The target is a BspA family leucine-rich repeat surface protein from the Mycoplasma mycoides group.

Target sequence: MAIILKQAIYNADKTECLEIGYFLNSKSEIQIQHMPITIKKVPSALPKEITSLKEAFQANLNKFIDGIQYWDTSNVTDMSFMFNGAQNFNQDISSWKTSKVKNMSFMFSGCRCFNQNISKWDFSRVINISYMFEATNSFKKTYLNLILISYLLEKIERKTL

Starting minibinder sequence: MLTPETIERVRRKLQQLRDSGKEEAGAEFARELLAIPIFTDPRLRRVARRFLRRYRRDRRRAA

Predicted structure:
């Protein structure tokens, strides 16, 4: 059962998130509220309480969501579906800290325009990358190869500790 | 197109697994590398195949 801890506040035309909302999900994680697909600007400060960004910008219409480039993601453990279906999305988020992220499944699924170099992200705790790049038509194969090798190297390291 | 550095990371990991007696895990890793369609770099594939050939030979001797 979901328990709303803070209700999001948006401007009148739903293009800017004024205050980020979040709720306690069924797994007892503090999860960001899904934002209207028209959002193109958010606060630069991500609430420290949030550990799940699951579905945050699912189906978003914009190429950029101004503010997310400044987010401190160091406490985040779940980024699954974060940009699922965000067909135009192509923002540089390479600076995000992913050292605690376990789940990236479907994160960029359907992001037809996404082509940012995230191959230097930390994949050491990532357990699930299922469909992460499904239908990412613009994504450079060099990036994909590096990400998969990094993921596989970390996976075998964990298995053989 | 993989970099020489990336190929070397894979080779060193496989060597580490063999040196630590974890050849079964190494074989699993090598088989996975060969099974993924986008891993077409011949140097990467050669590293994985070379490890598996030695692994299979060693298991035949132990059987």
């Amino acid at each position: 059962m979901a328990i709303i801890l803070k209700q999001a506040i948006y401007n009148a035309d739903k293009t800017e998130c004024l205050e980020i909302g979040y709720f306690l999900n069924s797994k007892s994680e503090i999860q960001i509220q899904h934002m209207p697909i028209t959002i193109k600007k958010v606060p630069s400060a991500l609430p420290k309480e949030i550990t799940s960004l699951k579905e945050a910008f699912q189906a978003n219409l914009n190429k950029f969501i101004d503010g997310i480039q400044y987010w401190d993601t160091s406490n985040v453990t779940d980024m699954s579906f974060m940009f699922n279906g965000a067909q135009n999305f192509n923002q540089d988020i390479s600076s995000w800290k992913t050292s605690k992220v376990k789940n990236m499944s479907f994160m960029f699924s359907g992001c037809r325009c996404f082509n940012q170099n995230i191959s230097k992200w930390d994949f050491s705790r990532v357990i699930n990358i299922s469909y992460m790049f499904e239908a990412t038509n613009s994504f450079k194969k060099t990036y994909l190869n590096l990400i998969l090798i990094s993921y596989l190297l970390e996976k075998i390291e964990r298995k053989t500790l | 197109m993989l970099t020489p550095e990336t190929i070397e990371r894979v080779r060193r990991k496989l060597q580490q697994l063999r040196d630590s007696g974890k050849e079964e895990a190494g074989a699993e890793f090598a088989r996975e590398l060969l099974a993924i369609p986008i891993f077409t770099d011949p140097r990467l594939r050669r590293v994985a195949r070379r490890f598996l050939r030695r692994y299979r030979r060693d298991r035949r001797r132990a059987a």

All structures and effects on binding described here are computed predictions, not measurements.

## Step 1: K13N + L33F

With K13N + L33F, the predicted affinity of the binder for the target falls sharply. K13, in the binder's first helix, lies against target L153 and I156 and forms a salt bridge with E157. Asparagine keeps I156 but leaves L153 and offers E157 only a hydrogen bond. In helix 2, F33 reaches target I149, L152 and I156, whereas leucine only grazes L152. Binder R9 takes up a salt bridge with E157, but K22 loses target T160. The shorter, neutral residue at 13 may be costly, as may the bulky ring.

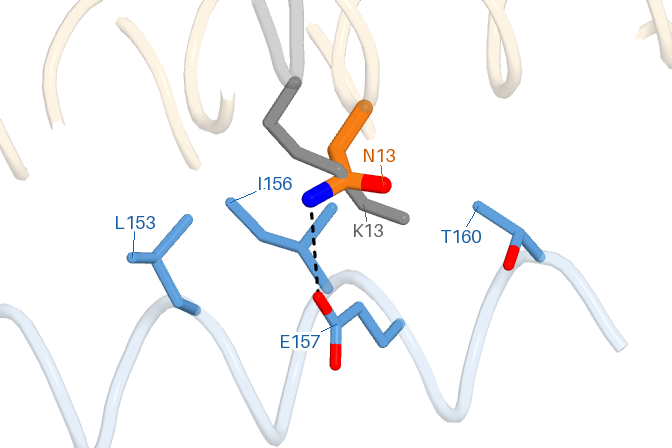
K13N beside target L153, I156, E157 and T160, with the old side chain gray, the new one orange and the target's residues blue. In every panel, a dashed line is a polar contact in that particular model; the text follows the consensus of the predictions, so the two can differ.

## Step 2: L17S + I36G

Predicted engagement of the target by the L17S + I36G variant wanes. Binder L17, in helix 1, rests on target T160, which the small serine scarcely reaches. Glycine removes the light contact of loop residue I36 with target L152 and may loosen the loop. Binder K22 also loses its hydrogen bond to the T160 backbone. The starting sequence remains the working design.

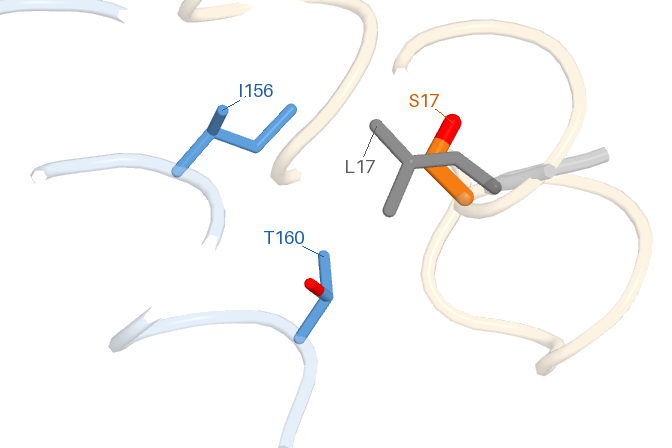
L17S with target I156 and T160.

## Step 3: L17S + I38P

Scoring L17S + I38P suggests essentially unchanged binding to the target. S17 again barely reaches T160, and proline gives up the contacts of binder loop residue I38 with target L144 and L148. In possible compensation, binder I36 settles onto L148 and L152, and R9 pairs with target E154. Since L17S is shared with step 2, the loop mutations account for the difference, suggesting that I36 is harder to spare than I38. Neither mutation is kept.

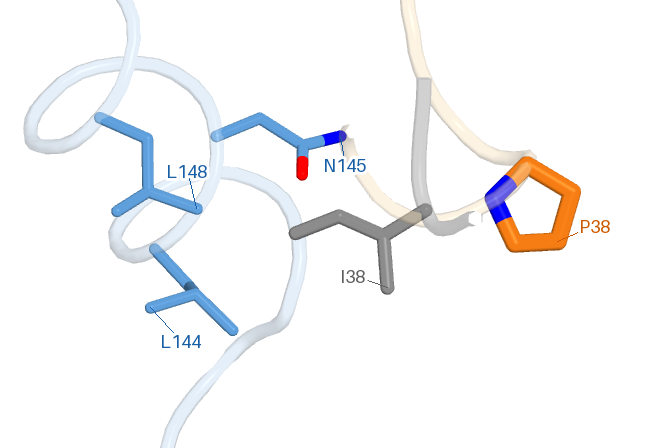
I38P with target L144, N145 and L148.

## Step 4: R9A + I38L

With R9A + I38L, modelled affinity drops. The long side chain of binder R9, in helix 1, lies across target L153, and alanine covers little of that hydrophobic surface. L38 retains target L144 but exchanges L148 for the polar N145. Either loss of nonpolar contact could contribute.

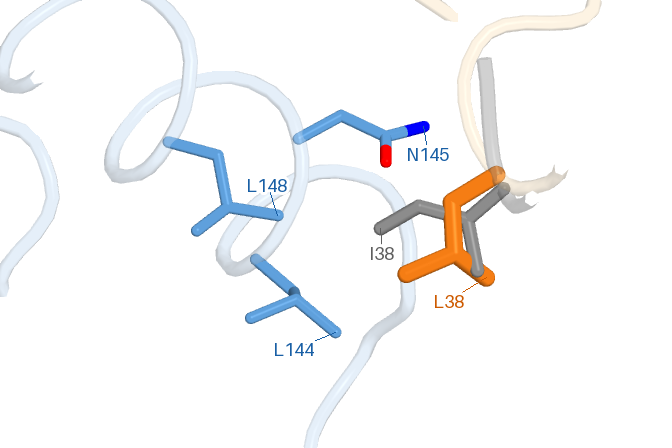
I38L with target L144, N145 and L148.

## Step 5: F29Y + E32R

Computed engagement by the F29Y + E32R variant weakens greatly. In the working design, F29 of helix 2 sits on target L152, L153 and I156, while E32 brushes L152 and K155. The variant has no reliable bound structure, so its contacts cannot explain the result. Plausibly, the tyrosine hydroxyl is ill suited to a hydrophobic patch, or arginine is repelled by K155.

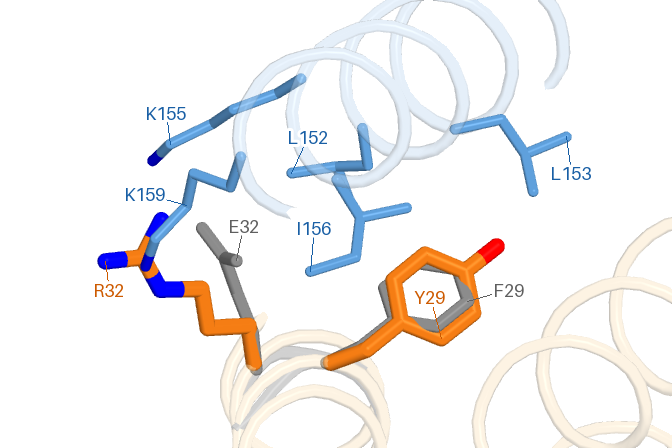
F29Y + E32R laid onto the earlier design's pose, with target L152, L153, K155, I156 and K159.

## Step 6: L2M + R9Y

Scoring L2M + R9Y points to much poorer binding. Before mutation, L2 in the binder's N-terminal loop meets target N145 and I149, and R9 covers L153. The variant cannot be placed on the target with confidence. A rigid ring may fit less readily than a flexible arginine, but the cause is unresolved.

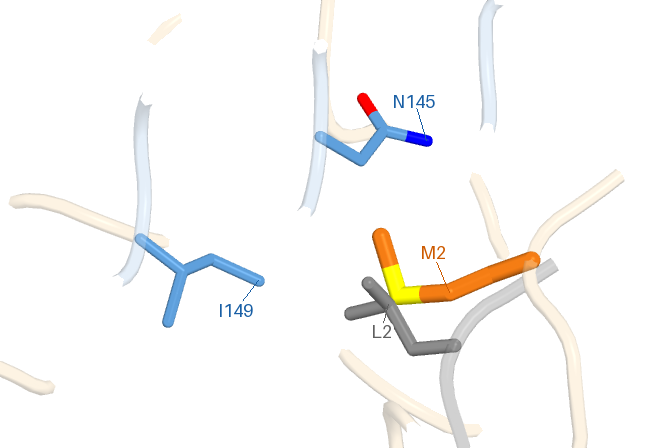
L2M with target N145 and I149.

## Step 7: E32H + F39L

With E32H + F39L, predicted affinity declines. Histidine keeps only a faint contact with target L152 and removes a negative charge near K155. Binder loop residue F39 spans target N145, L148, I149 and L152, whereas the smaller leucine holds only N145 and I149. In this working design the ring helps cover L148 and L152, and no other binder residue steps in, which may explain the decline.

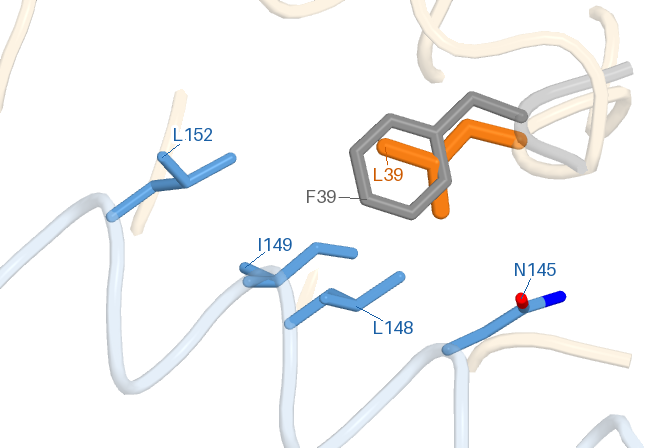
F39L with target N145, L148, I149 and L152.

## Step 8: E32D + L44F

The E32D + L44F variant is predicted to engage the target less well. Both new residues make closer contact, D32 with target L152 and F44, from helix 3, with I149, which L44 only skims. However, binder F39 loses L148 and L152, while I36 moves onto L148. The larger residue at 44 may crowd the loop, so that added contact need not mean a better fit.

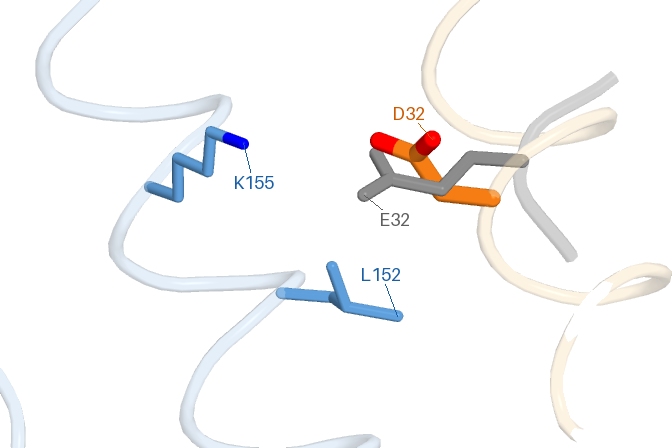
E32D with target L152 and K155.

## Step 9: R9A + L44W

Scoring R9A + L44W suggests far weaker binding. Alanine again leaves target L153 poorly covered. W44 presses on target I149, and binder F39 once more comes away from L148 and L152. The predicted loss exceeds that of step 4, which also carries R9A, so L44W appears less acceptable than I38L. Together with step 8, this argues against aromatic bulk at position 44.

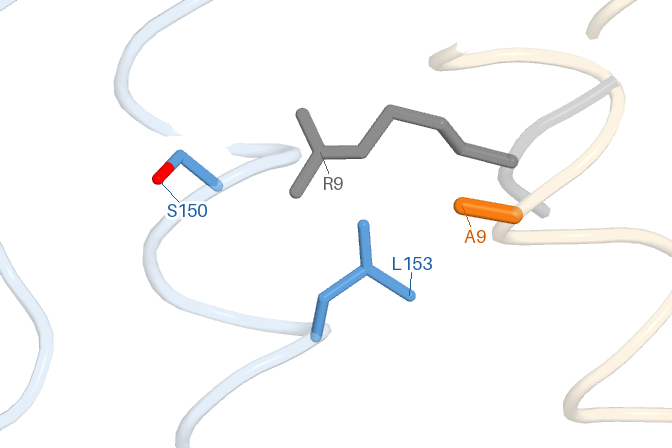
R9A with target S150 and L153.

## Step 10: R9I + L17A

With R9I + L17A, computed affinity decreases. Isoleucine preserves the contact with target L153, but A17 only grazes I156 and T160, and the hydrogen bond from binder K22 to T160 disappears. Because a small residue at 17 is tolerated in step 3, arginine may offer something that isoleucine lacks, such as reach or charge near target E154 and E157.

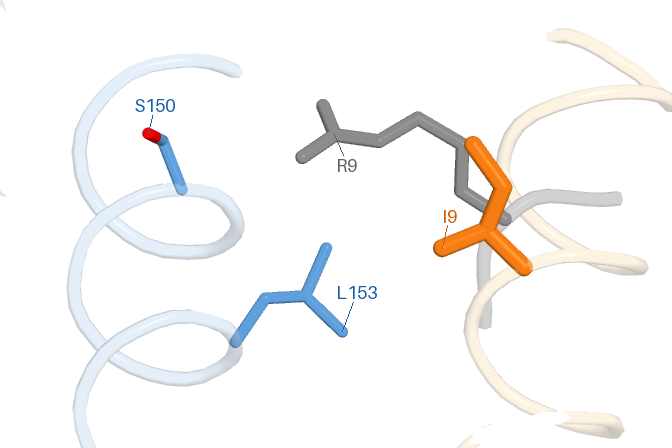
R9I with target S150 and L153.

## Step 11: K13I + E32D

Modelled engagement by the K13I + E32D variant falls steeply. No dependable pose emerges, so the new contacts are unknown. Aspartate retains the charge at 32, whereas isoleucine cannot reproduce the salt bridge from binder K13 to target E157. As in step 1, the loss of this positive charge is a likely contributor.

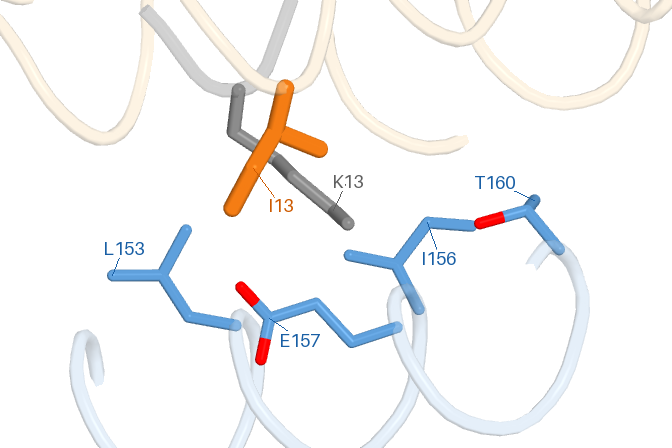
K13I with target L153, I156, E157 and T160.

## Step 12: E32D + I38T

Scoring E32D + I38T suggests better binding to the target. Threonine leaves the hydrophobic L144 and L148 to rest against target K141, and it hydrogen bonds to N145 through both side chain and backbone. D32 closes on target L152. Around them, binder I36 covers L148 and L152 and L44 meets I149, while F39 withdraws from N145, L148 and L152.

E32D also occurs in the unfavorable steps 8 and 11, so the polar anchor at 38 is the likelier source of the gain, although neither mutation is tested alone. Both enter the working design.

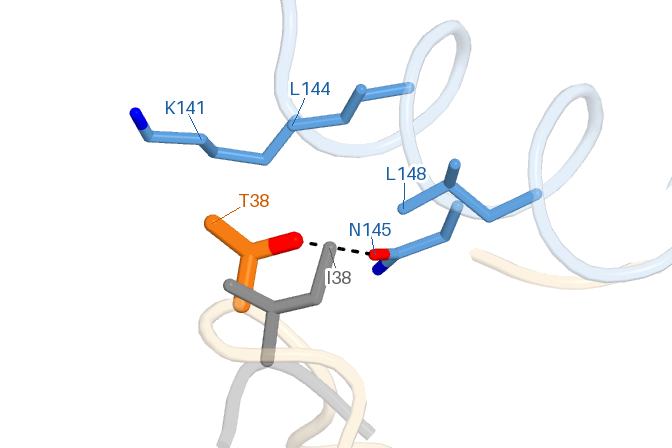
I38T with target K141, L144, N145 and L148.

## Step 13: K22Y + E28K

With K22Y + E28K, predicted affinity falls far below that of the new working design. In the loop between helices 1 and 2, Y22 still touches target T160 but lacks the lysine's hydrogen bond to its backbone. E28K, in helix 2, breaks the salt bridge with target K159 and puts a like charge in its place. Binder T6 also slips off L146 and I149. This end of the target appears to need matched polar partners.

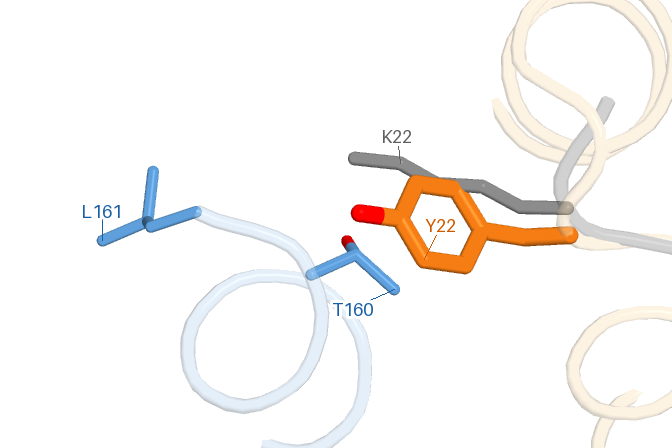
K22Y with target T160 and L161.

## Step 14: K13R + A25F

Predicted engagement by the K13R + A25F variant persists about unchanged. Arginine keeps target L153 and the E157 salt bridge, trading contact with I156 for a hydrogen bond to the L153 backbone. In helix 2, F25 lies on target I156, K159 and T160, where alanine makes little contact. The conserved charge may explain the tolerance, but the added contacts bring no net gain, and neither mutation is adopted.

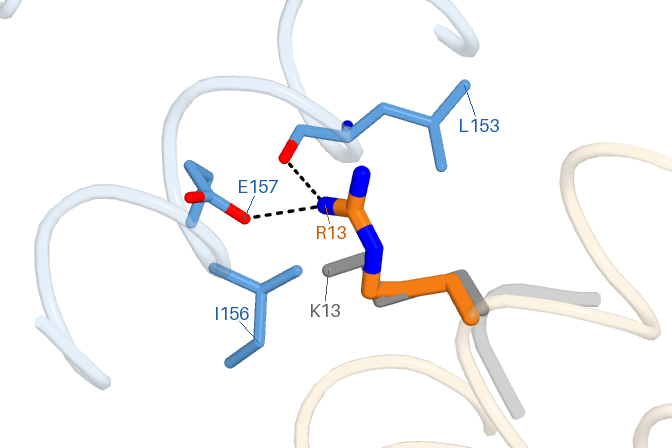
K13R with target L153, I156 and E157.

## Step 15: K13I + K22M

Scoring K13I + K22M indicates much weaker binding. I13 touches target I156 and E157 but leaves L153 and cannot pair with the carboxylate. M22 loses T160 and merely brushes K159, and binder T6 leaves L146 and I149. As in step 1, binder R9 forms a substitute salt bridge with E157 without rescuing the design, which suggests that the placement of the charge matters.

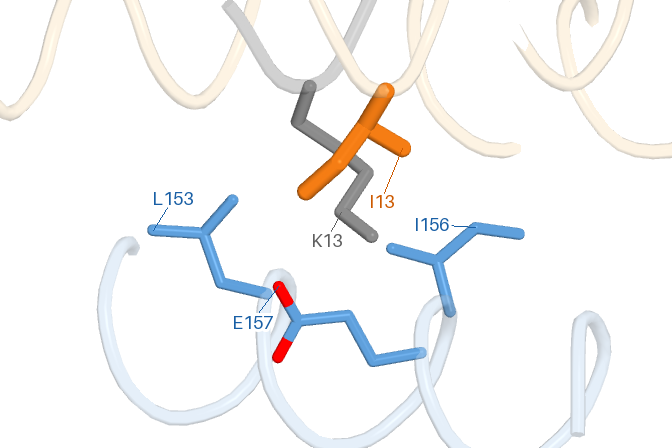
K13I with target L153, I156 and E157.

## Step 16: P4D + F29L

With P4D + F29L, the binder's predicted affinity rises. L29 keeps target L152 and I156 while releasing L153, and binder A25 now rests on I156. A smaller hydrophobic side chain may let helix 2 seat more closely. Position 4 makes no lasting target contact as either residue, though aspartate near the start of helix 1 could suit the helix dipole. Both mutations are carried forward, their contributions unseparated.

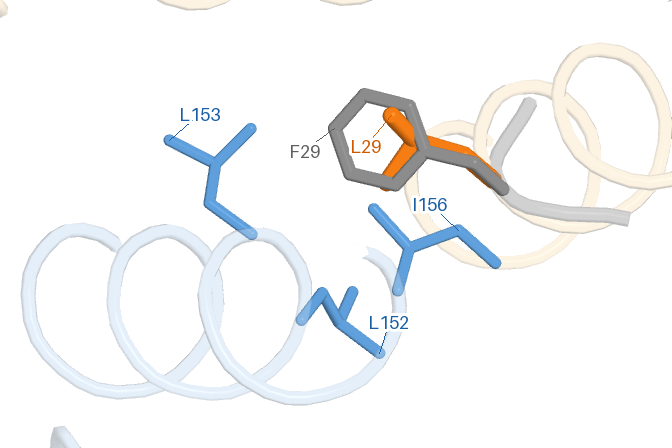
F29L with target L152, L153 and I156.

## Step 17: Q15R + F39L

Computed engagement by the Q15R + F39L variant intensifies. Position 15, in helix 1, stays clear of the target, so contacts reveal no role for it. F39 by now only skims target N145 and I149, whereas leucine sits firmly on both, and binder L33 gains L152. The contrast with step 7 may reflect context, since the ring has already ceded L148 and L152 and leucine has little to lose. The partner mutations also differ, however. Both changes are kept.

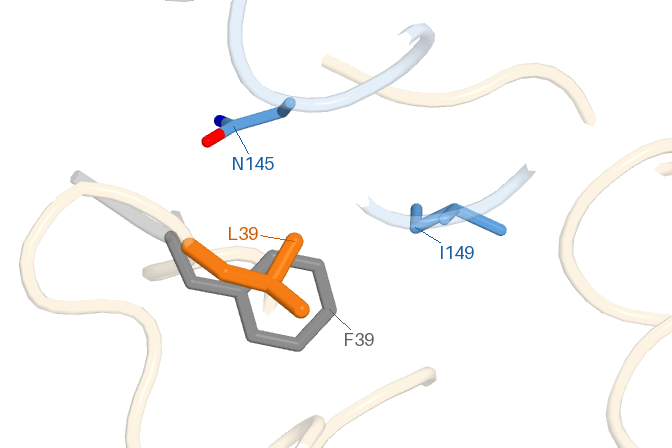
F39L with target N145 and I149.

## The final design

The best design overall carries P4D + Q15R + F29L + E32D + I38T + F39L. It is predicted to bind far better than the starting design, with a confidently modelled interface.

Final sequence: MLTDETIERVRRKLRQLRDSGKEEAGAELARDLLAIPTLTDPRLRRVARRFLRRYRRDRRRAA

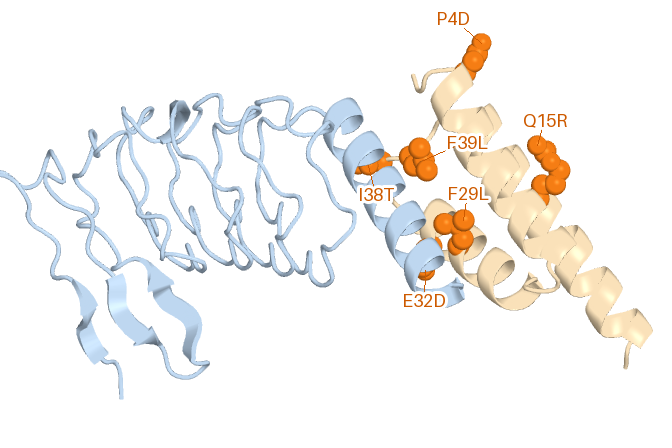
The final complex, with the target pale blue, the binder pale orange and the side chains that differ from the start as orange spheres.

## What the target wants

The predictions favor a binder that covers the helical target surface from K141 to T160 with moderately sized, mostly aliphatic side chains. Binder L2 and T6 meet target L146 and I149, R9 and V10 cover L153, and L17, A25 and L29 surround I156. Binder L29, D32 and L33 share target L152, I36 covers L148, and L39 and L44 rest on I149.

Around this core, the predictions favor specific polar partners: lysine or arginine at binder position 13 for target E157, an acidic residue at 28 for K159, lysine at 22 for the T160 backbone, and a small hydrogen-bonding residue such as threonine at 38 for N145.

They disfavor neutralizing position 13, reversing the charge at 28, replacing R9 or K22, reducing I36 to glycine and placing aromatic rings at 44, although each of these inferences rests on paired mutations. Across the site, fit and charge pairing appear to matter more than added bulk.